# Substitutions in a minibinder against Csm2

The binder covered a helical surface of the CRISPR system Cms protein Csm2 from Cyanobacteriota. Valine, leucine and proline formed the middle of this surface, with glutamates and a threonine at one end and a tyrosine among alanines and basic residues at the other. The binder was a 63-residue miniprotein with three helices.

Target sequence: MPEQIKPKQSYPPGNSRTSNPQTNTSTTQNIVEDIIKTINDLTDGLKTYPIRNLVKHAEEFGPYLKQQRLETNQVRKFLDAVNRLKADLAETGDFAKIETEVVLLKPKLAYAAARQRAAKPLGEVMSAAIDKVHSKEDFERLVQLIESIIAYHKAEGGK

Starting binder sequence: QNPFRYMTDEEIFDYLYSVLYNFLRREIGESSINESPIRPLAREIEEDFTYDELLEFVRAMKQ

Predicted starting complex, target first:
């Protein structure tokens, strides 16, 4: 019964733990898995993502995305959409008015990831986060997450 | 085996619209859907994607 688009997420990305003694790329794969596990375990929406954990994760994920050669122009349409929705929510205070467009960010991420391999880890993380956005406060945390990731990506010299 | 090559642009657009609508229905329920942003997104995807990209996109949206 596929009432959710994430089918219970018993798909931890699968093999890094089977190769734990040889995790040569452990920092690059562990941070993506760590963030997604943290998000998937949230039961009361993205607003419950502790802000200190969020910032620490972004501090690691931003440089990871630079290492993967992500440039922010590769996800420009997604970033522009987030900024417009942020402004819309600030004006109305009403999440219901933007809820459809927030969910439609997932197709935009899927598109960016299909065209730019470097955008795939960001697409996975942000799609998991969007699945936990059901209120104004959840969306505000989504904005904090993406803004922190981009800030640390730029701090590492990313464009 | 790529069915999109046998469809017109408008047939592709209509199909993408239905795919996005059904995705939203699963995600937030029919009563919460605001349909107005679906049309421009479906059009953008129809205009920008190759047939192979369309196939992959639809598969992702139906998961």
């Amino acid at each position: 019964m596929p009432e959710q688009i994430k089918p219970k997420q018993s798909y931890p990305p699968g093999n890094s733990r089977t190769s734990n003694p040889q995790t040569n790329t452990s920092t690059t794969q562990n941070i993506v898995e760590d963030i997604i596990k943290t998000i998937n375990d949230l039961t009361d929406g993205l607003k419950t993502y502790p802000i200190r954990n969020l910032v620490k994760h972004a501090e690691e994920f931003g440089p990871y995305l630079k290492q993967q050669r992500l440039e922010t122009n590769q996800v420009r349409k997604f970033l522009d959409a987030v900024n417009r929705l942020k402004a819309d929510l600030a004006e109305t205070g009403d999440f219901a008015k933007i809820e459809t467009e927030v969910v439609l960010l997932k197709p935009k991420l899927a598109y960016a990831a299909a065209r730019q391999r470097a955008a795939k880890p960001l697409g996975e993380v942000m799609s998991a986060a969007i699945d936990k956005v059901h209120s104004k406060e959840d969306f505000e945390r989504l904005v904090q997450l993406i803004e922190s990731i981009i800030a640390y990506h730029k701090a590492e010299g990313g464009k | 085996q790529n069915p999109f090559r046998y469809m017109t642009d408008e047939e592709i657009f209509d199909y993408l619209y239905s795919v996005l609508y059904n995705f939203l229905r699963r995600e937030i329920g029919e009563s919460s859907i605001n349909e107005s942003p679906i049309r421009p997104l479906a059009r953008e995807i129809e205009e920008d994607f190759t047939y192979d990209e369309l196939l992959e996109f639809v598969r992702a949206m139906k998961q």

All structures and binding effects described here were computed, and experiments would be needed to confirm them. Each design was made from and compared with the best one so far, called the reference, which at first was the starting binder.

## The central patch and its flanks

The predicted outcome of L20K was a far less stable complex. In the reference, L20 on binder helix 1 rested against target P107, whereas the lysine design could not be placed reliably on the target. A charged amine is costly to bury without a partner, which probably made lysine a poor fit for this nonpolar patch. L20 stayed.

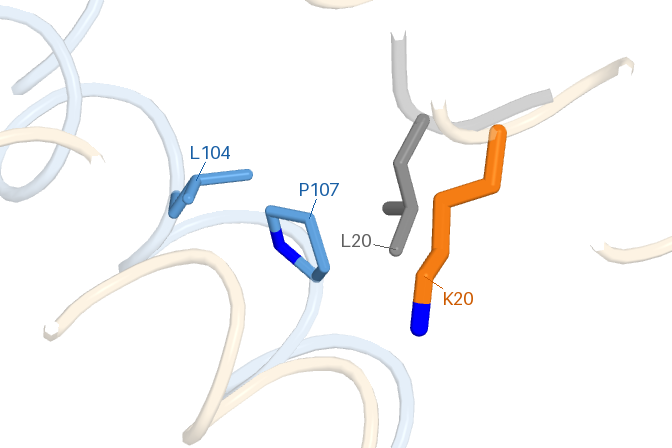
L20K overlaid on the reference pose near target L104 and P107, with the old side chain in gray, the new one in orange and target residues in blue. Throughout, dashed lines are the polar contacts of just the one model drawn; the text goes by what most predictions agree on, which may be fewer bonds.

E44Y/F49I pushed predicted binding sharply downward. Binder E44 on helix 2 had formed a salt bridge with target K77, and F49 in the following loop had leaned on target Y111. Tyrosine removed the charge and isoleucine replaced a flat ring with a branched side chain. No dependable binding arrangement emerged, and either substitution could have been responsible. Neither was kept.

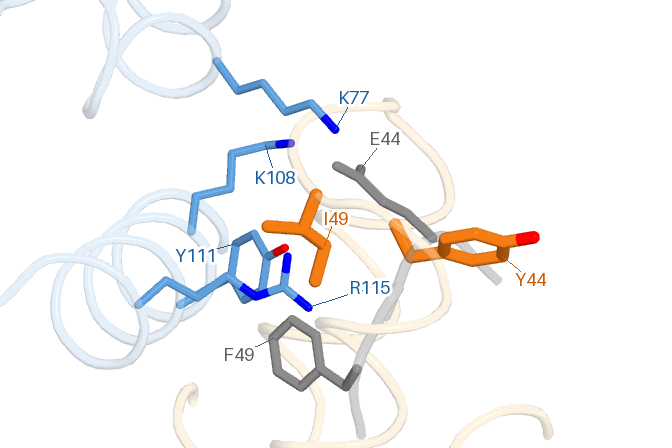
E44Y/F49I overlaid on the reference pose, with target K77, K108, Y111 and R115.

After S32P/L41R, the computed affinity was far lower, and the reference stood. Binder S32, in the loop after helix 1, had only grazed target E99 and T100, while L41 on helix 2 had covered target L104. The new design's placement was too uncertain to read contacts from. Arginine may have brought charge into the nonpolar patch, or proline may have forced the loop into an unsuitable shape.

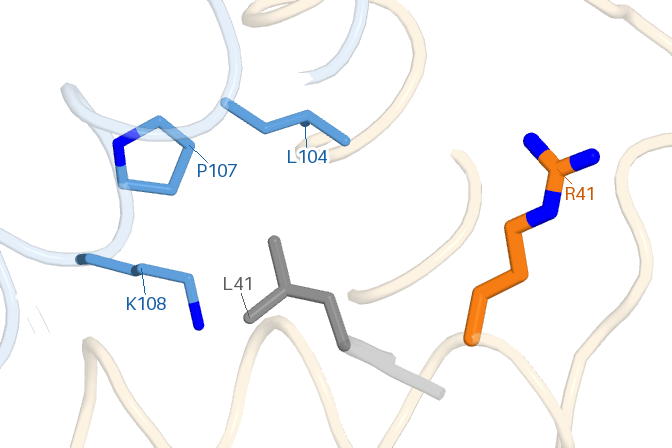
L41R overlaid on the reference pose, with target L104, P107 and K108.

## The loop after helix 1

Owing to S32K, the modelled complex strengthened greatly. Where serine had made only glancing contact, binder K32 formed a salt bridge with target E99 and a backbone hydrogen bond to target T100. The long, positive side chain apparently let the loop anchor at the acidic end of the site. This design became the reference.

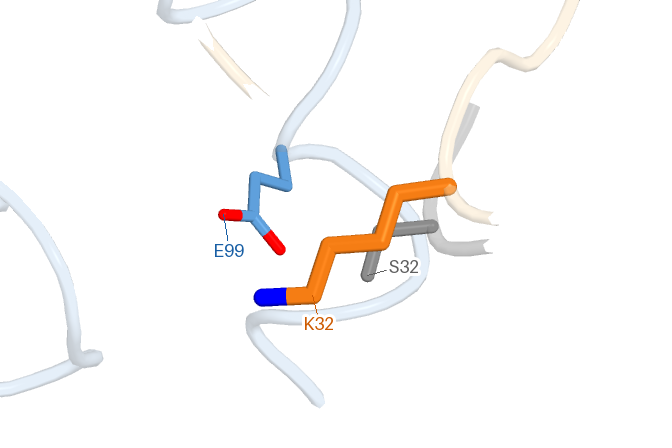
S32K beside target E99.

The outcome of K32R/N34T was a complex of about the same predicted stability. Binder R32 retained the salt bridge to target E99, and both loop positions kept their backbone hydrogen bonds to target T100, although binder positions 28 and 34 lost their packing against it. Either basic side chain seemed able to serve at position 32. The reference kept K32 and N34.

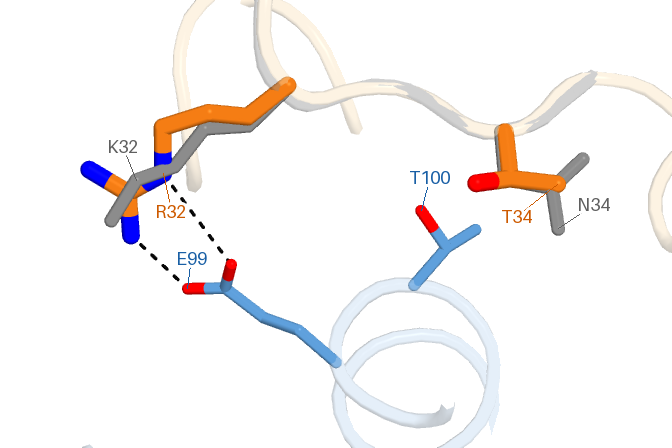
K32R/N34T with target E99 and T100.

## Helices 2 and 3

Basically, A60K moved predicted binding neither up nor down. A60 on binder helix 3 had just brushed target A110, and lysine reached target A113 as well without settling against either. Binder E56 also lost its contact with target A114. The longer side chain seemed to add little here, and the reference was unchanged.

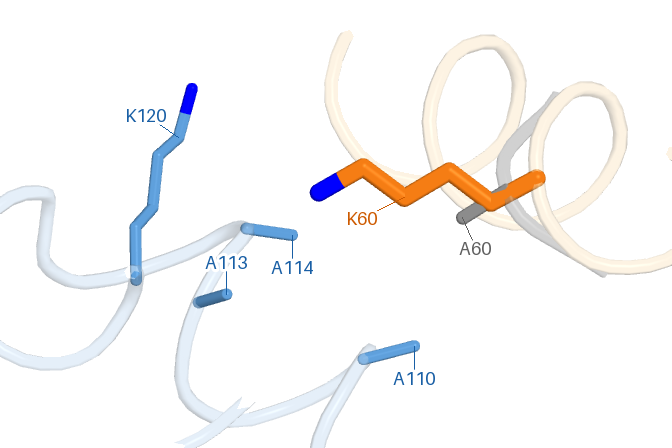
A60K with target A110, A113, A114 and K120.

After T50N/E53Q, the predicted affinity was higher. Binder loop position 50 had no lasting contact with the target before or after. On helix 3, Q53 gave up the glutamate's salt bridge to target R115 but lay against both A114 and R115. Binder D48 now paired with R115, and binder E44 with target K108, while several contacts around target Y111 were lost or rearranged. The redistributed salt bridges may have helped, though neither substitution could be credited alone. Both entered the reference.

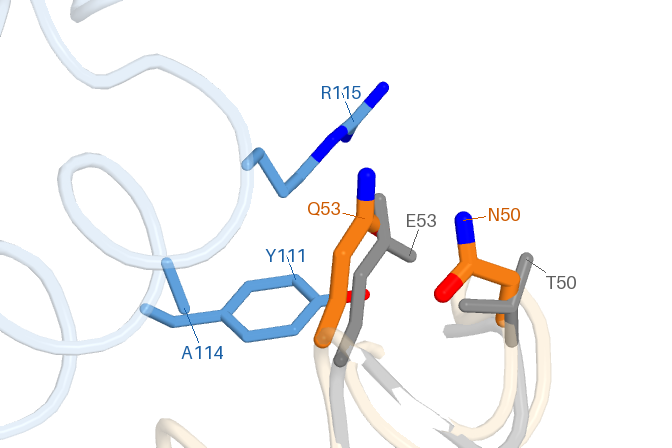
T50N/E53Q with target Y111, A114 and R115.

With P37N/D48E, the modelled complex weakened severely. P37 at the start of binder helix 2 had sat against target E101 and L104; asparagine touched T100 and E101 but left L104. Binder E48 preserved the aspartate's salt bridges to target K77 and R115. Elsewhere, binder E44 lost its bridge to target K108, and contacts with target Y111 increased. Losing proline's rigid, nonpolar ring was a plausible cause, but the longer acid could not be excluded. The pair was dropped.

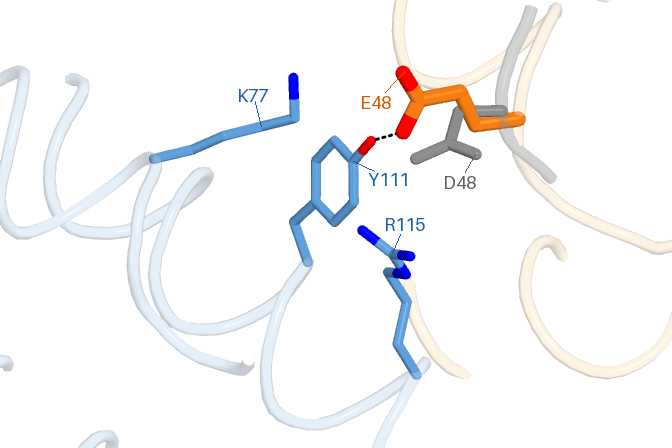
D48E with target K77, Y111 and R115.

I45M/Q53Y left the predicted stability of the complex essentially unchanged. On binder helix 2, methionine kept the isoleucine's contact with target Y111 and also reached P107. On helix 3, tyrosine added target Y111 to the glutamine's contacts with A114 and R115. The salt bridge from binder E44 to target K108 disappeared, perhaps offsetting the extra packing. Neither larger residue was adopted.

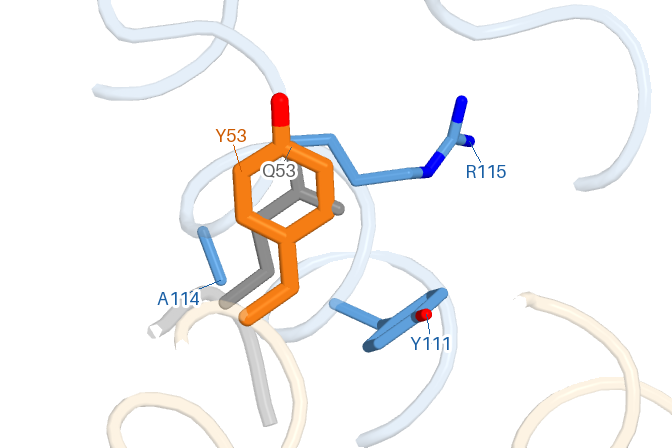
Q53Y with target Y111, A114 and R115.

## The loops and neighbouring helix positions

N34D/S36E pushed computed binding in neither direction. Binder D34 held target T100 as asparagine had, through packing and a backbone hydrogen bond, and position 36 remained without a persistent partner. A backbone bond need not depend on a particular side chain, which may explain why position 34 accepted both aspartate and threonine. The reference stayed as it was.

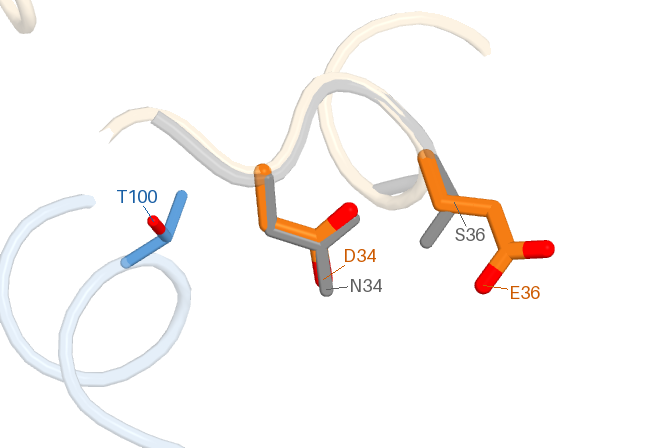
N34D/S36E near target T100.

After F49Y/E56D, the expected affinity was about the same. Binder F49 had by now been making a backbone hydrogen bond to target Y111, which the new tyrosine only skimmed. On helix 3, the shorter D56 drew back from target A114. Neither contact appeared decisive in this setting, and the substitutions were not carried forward.

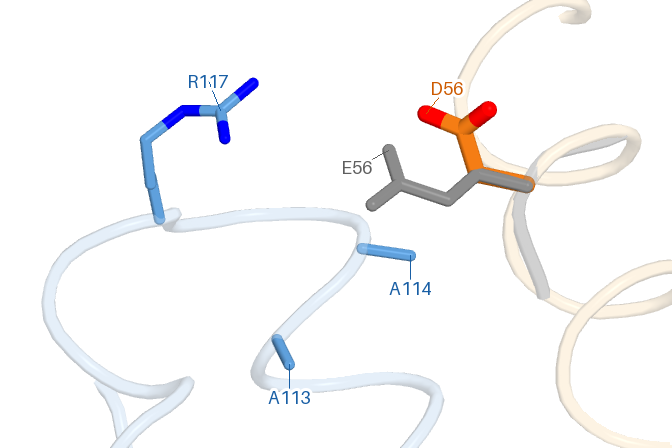
E56D with target A113, A114 and R117.

Owing to I28R/M61L, the complex was predicted to weaken greatly. I28 on binder helix 1 had fitted against target E99 and T100, whereas arginine made a hydrogen bond to T100. The adjacent binder loop lost its hold: K32 no longer paired with E99, and K32 and N34 lost their backbone bonds to T100. On helix 3, L61 did not maintain the methionine's contact with target P107. Arginine may have displaced the loop, but both substitutions could have contributed, and both were discarded.

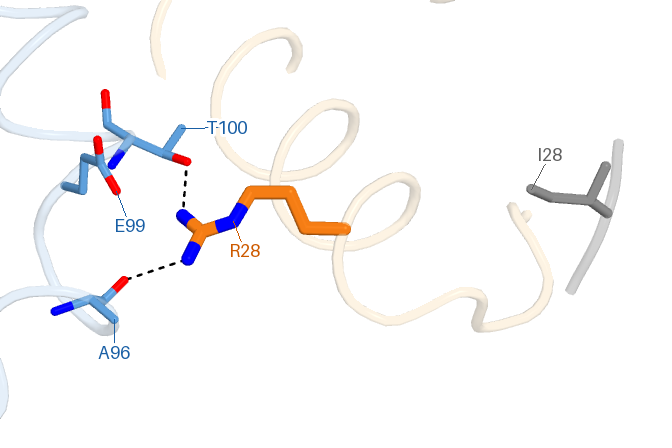
I28R with target A96, E99 and T100, the reference binder overlaid on the new pose.

The computed outcome of E44R/M61S was a strongly destabilized complex. Binder E44 had bridged target K77 and K108, and M61 had lain against target P107. The design gave no trustworthy bound structure. Arginine would be expected to repel the lysines, and serine is small and polar for a contact with proline, so either change offered an explanation. The reference was retained.

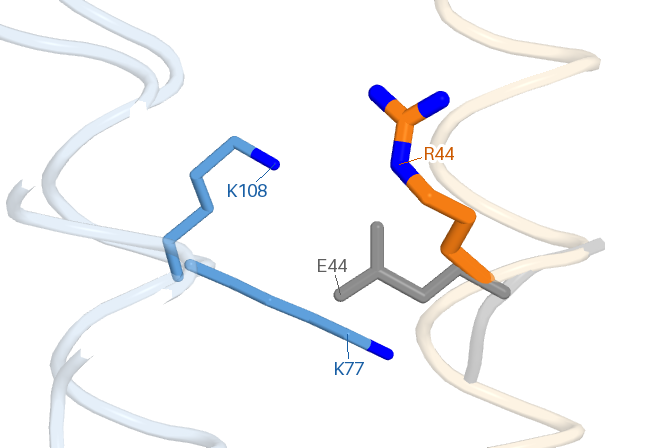
E44R overlaid on the reference pose, with target K77 and K108.

F49L/A60K pushed predicted binding upward. In place of the phenylalanine's backbone bond, binder L49 nestled against target Y111 and R115, and K60 now settled on target A110. Binder E44 and D48 made new hydrogen bonds to Y111, while D48 lost its backbone bond there, E44 left target K108 and binder L41 left target L104. Since A60K alone had been neutral, a better fit of leucine was a likely contributor, although that comparison came from an earlier reference. This design became the new reference.

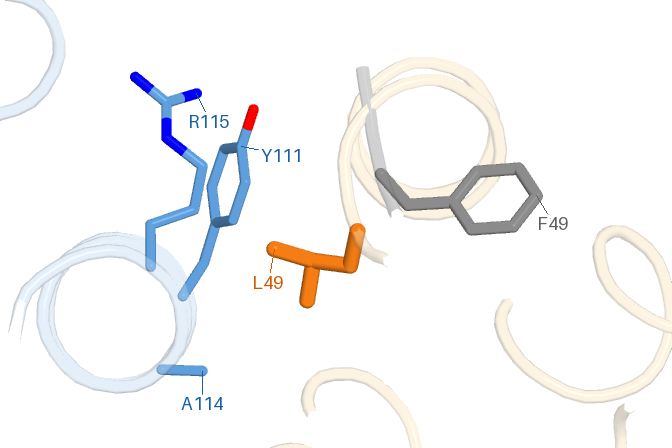
F49L with target Y111, A114 and R115.

## The rim of the interface

After E27K/Q53E, the modelled affinity was much the same. Position 27 on binder helix 1 still touched target V103, but exchanged one like-charged target neighbour, D131, for another, K106. One repulsion may simply have replaced the other. Binder E53 contacted target A114 and R115 without recovering its original salt bridge. The reference kept E27 and Q53.

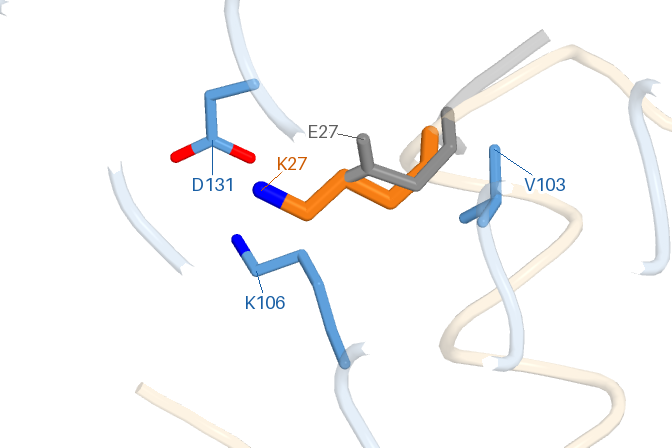
E27K with target V103, K106 and D131.

With L55Q, the complex was predicted to hold about as well as before. Neither residue at this position on binder helix 3 engaged the target consistently, which probably explained the tolerance. Neighbouring E56 lost its contact with target A114 at no evident cost. L55 was retained.

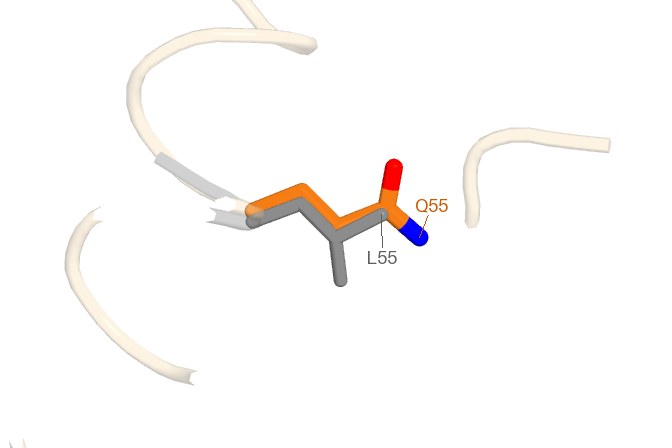
L55Q on the binder, with no target residue near enough to be drawn.

E56D on its own left the computed stability about unchanged. Binder E56 had rested on target A114 and formed a salt bridge with target K120, whereas aspartate kept only a faint contact with A114. The bridge evidently contributed little, as is common for charge pairs exposed to water. The substitution was not kept.

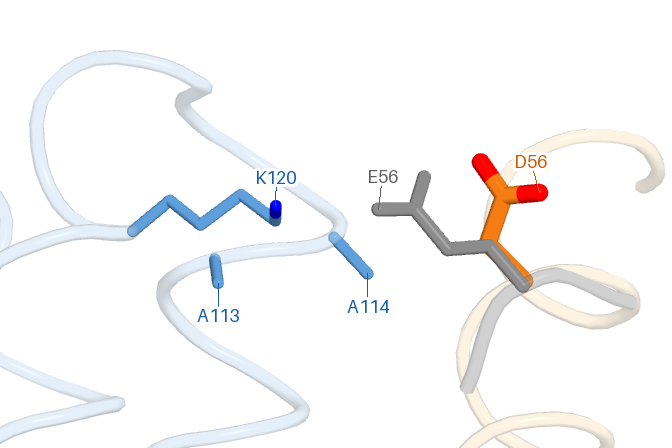
E56D with target A113, A114 and K120.

## The interface as a whole

The best design overall carried S32K/F49L/T50N/E53Q/A60K. Its interface was modelled with confidence, and its predicted binding was far better than that of the starting binder.

Final binder sequence: QNPFRYMTDEEIFDYLYSVLYNFLRREIGESKINESPIRPLAREIEEDLNYDQLLEFVRKMKQ

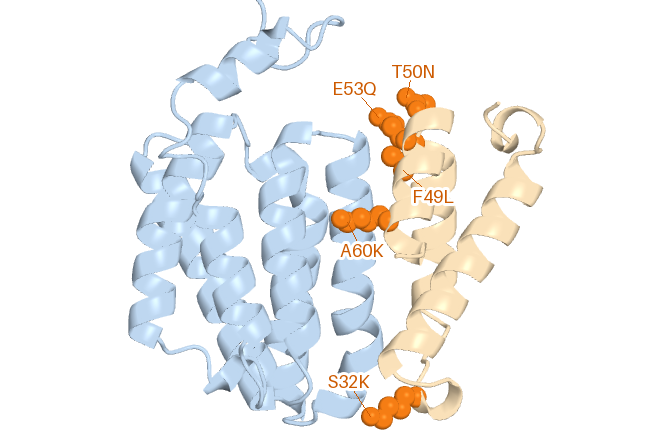
The final complex, with the target in pale blue, the binder in pale orange and side chains that differ from the start as orange spheres.

The predictions favored a nonpolar centre with complementary charges at either end. Binder L20, F23, L24, P37, F57 and M61 covered the target patch of V103, L104 and P107, although only L20 was tested alone. At the acidic end, the clearest preference was for a long basic residue at binder position 32, lysine or arginine, to pair with target E99, with binder I28 and the loop backbone holding target T100.

At the basic end, the favored designs kept acids at binder positions 44 and 48, facing target K77 and R115. The best also placed leucine at position 49 against target Y111 and R115. Binder position 53 accepted glutamine, tyrosine or glutamate in the combinations tried, and positions 27, 34, 36, 45, 55 and 56 also tolerated change, so an added contact did not necessarily mean better predicted binding.

The predictions argued most directly against lysine at binder position 20. Less certainly, because the substitutions came in pairs, they argued against arginine at 28 or 41, losing the acid at 44, and replacing P37 or M61.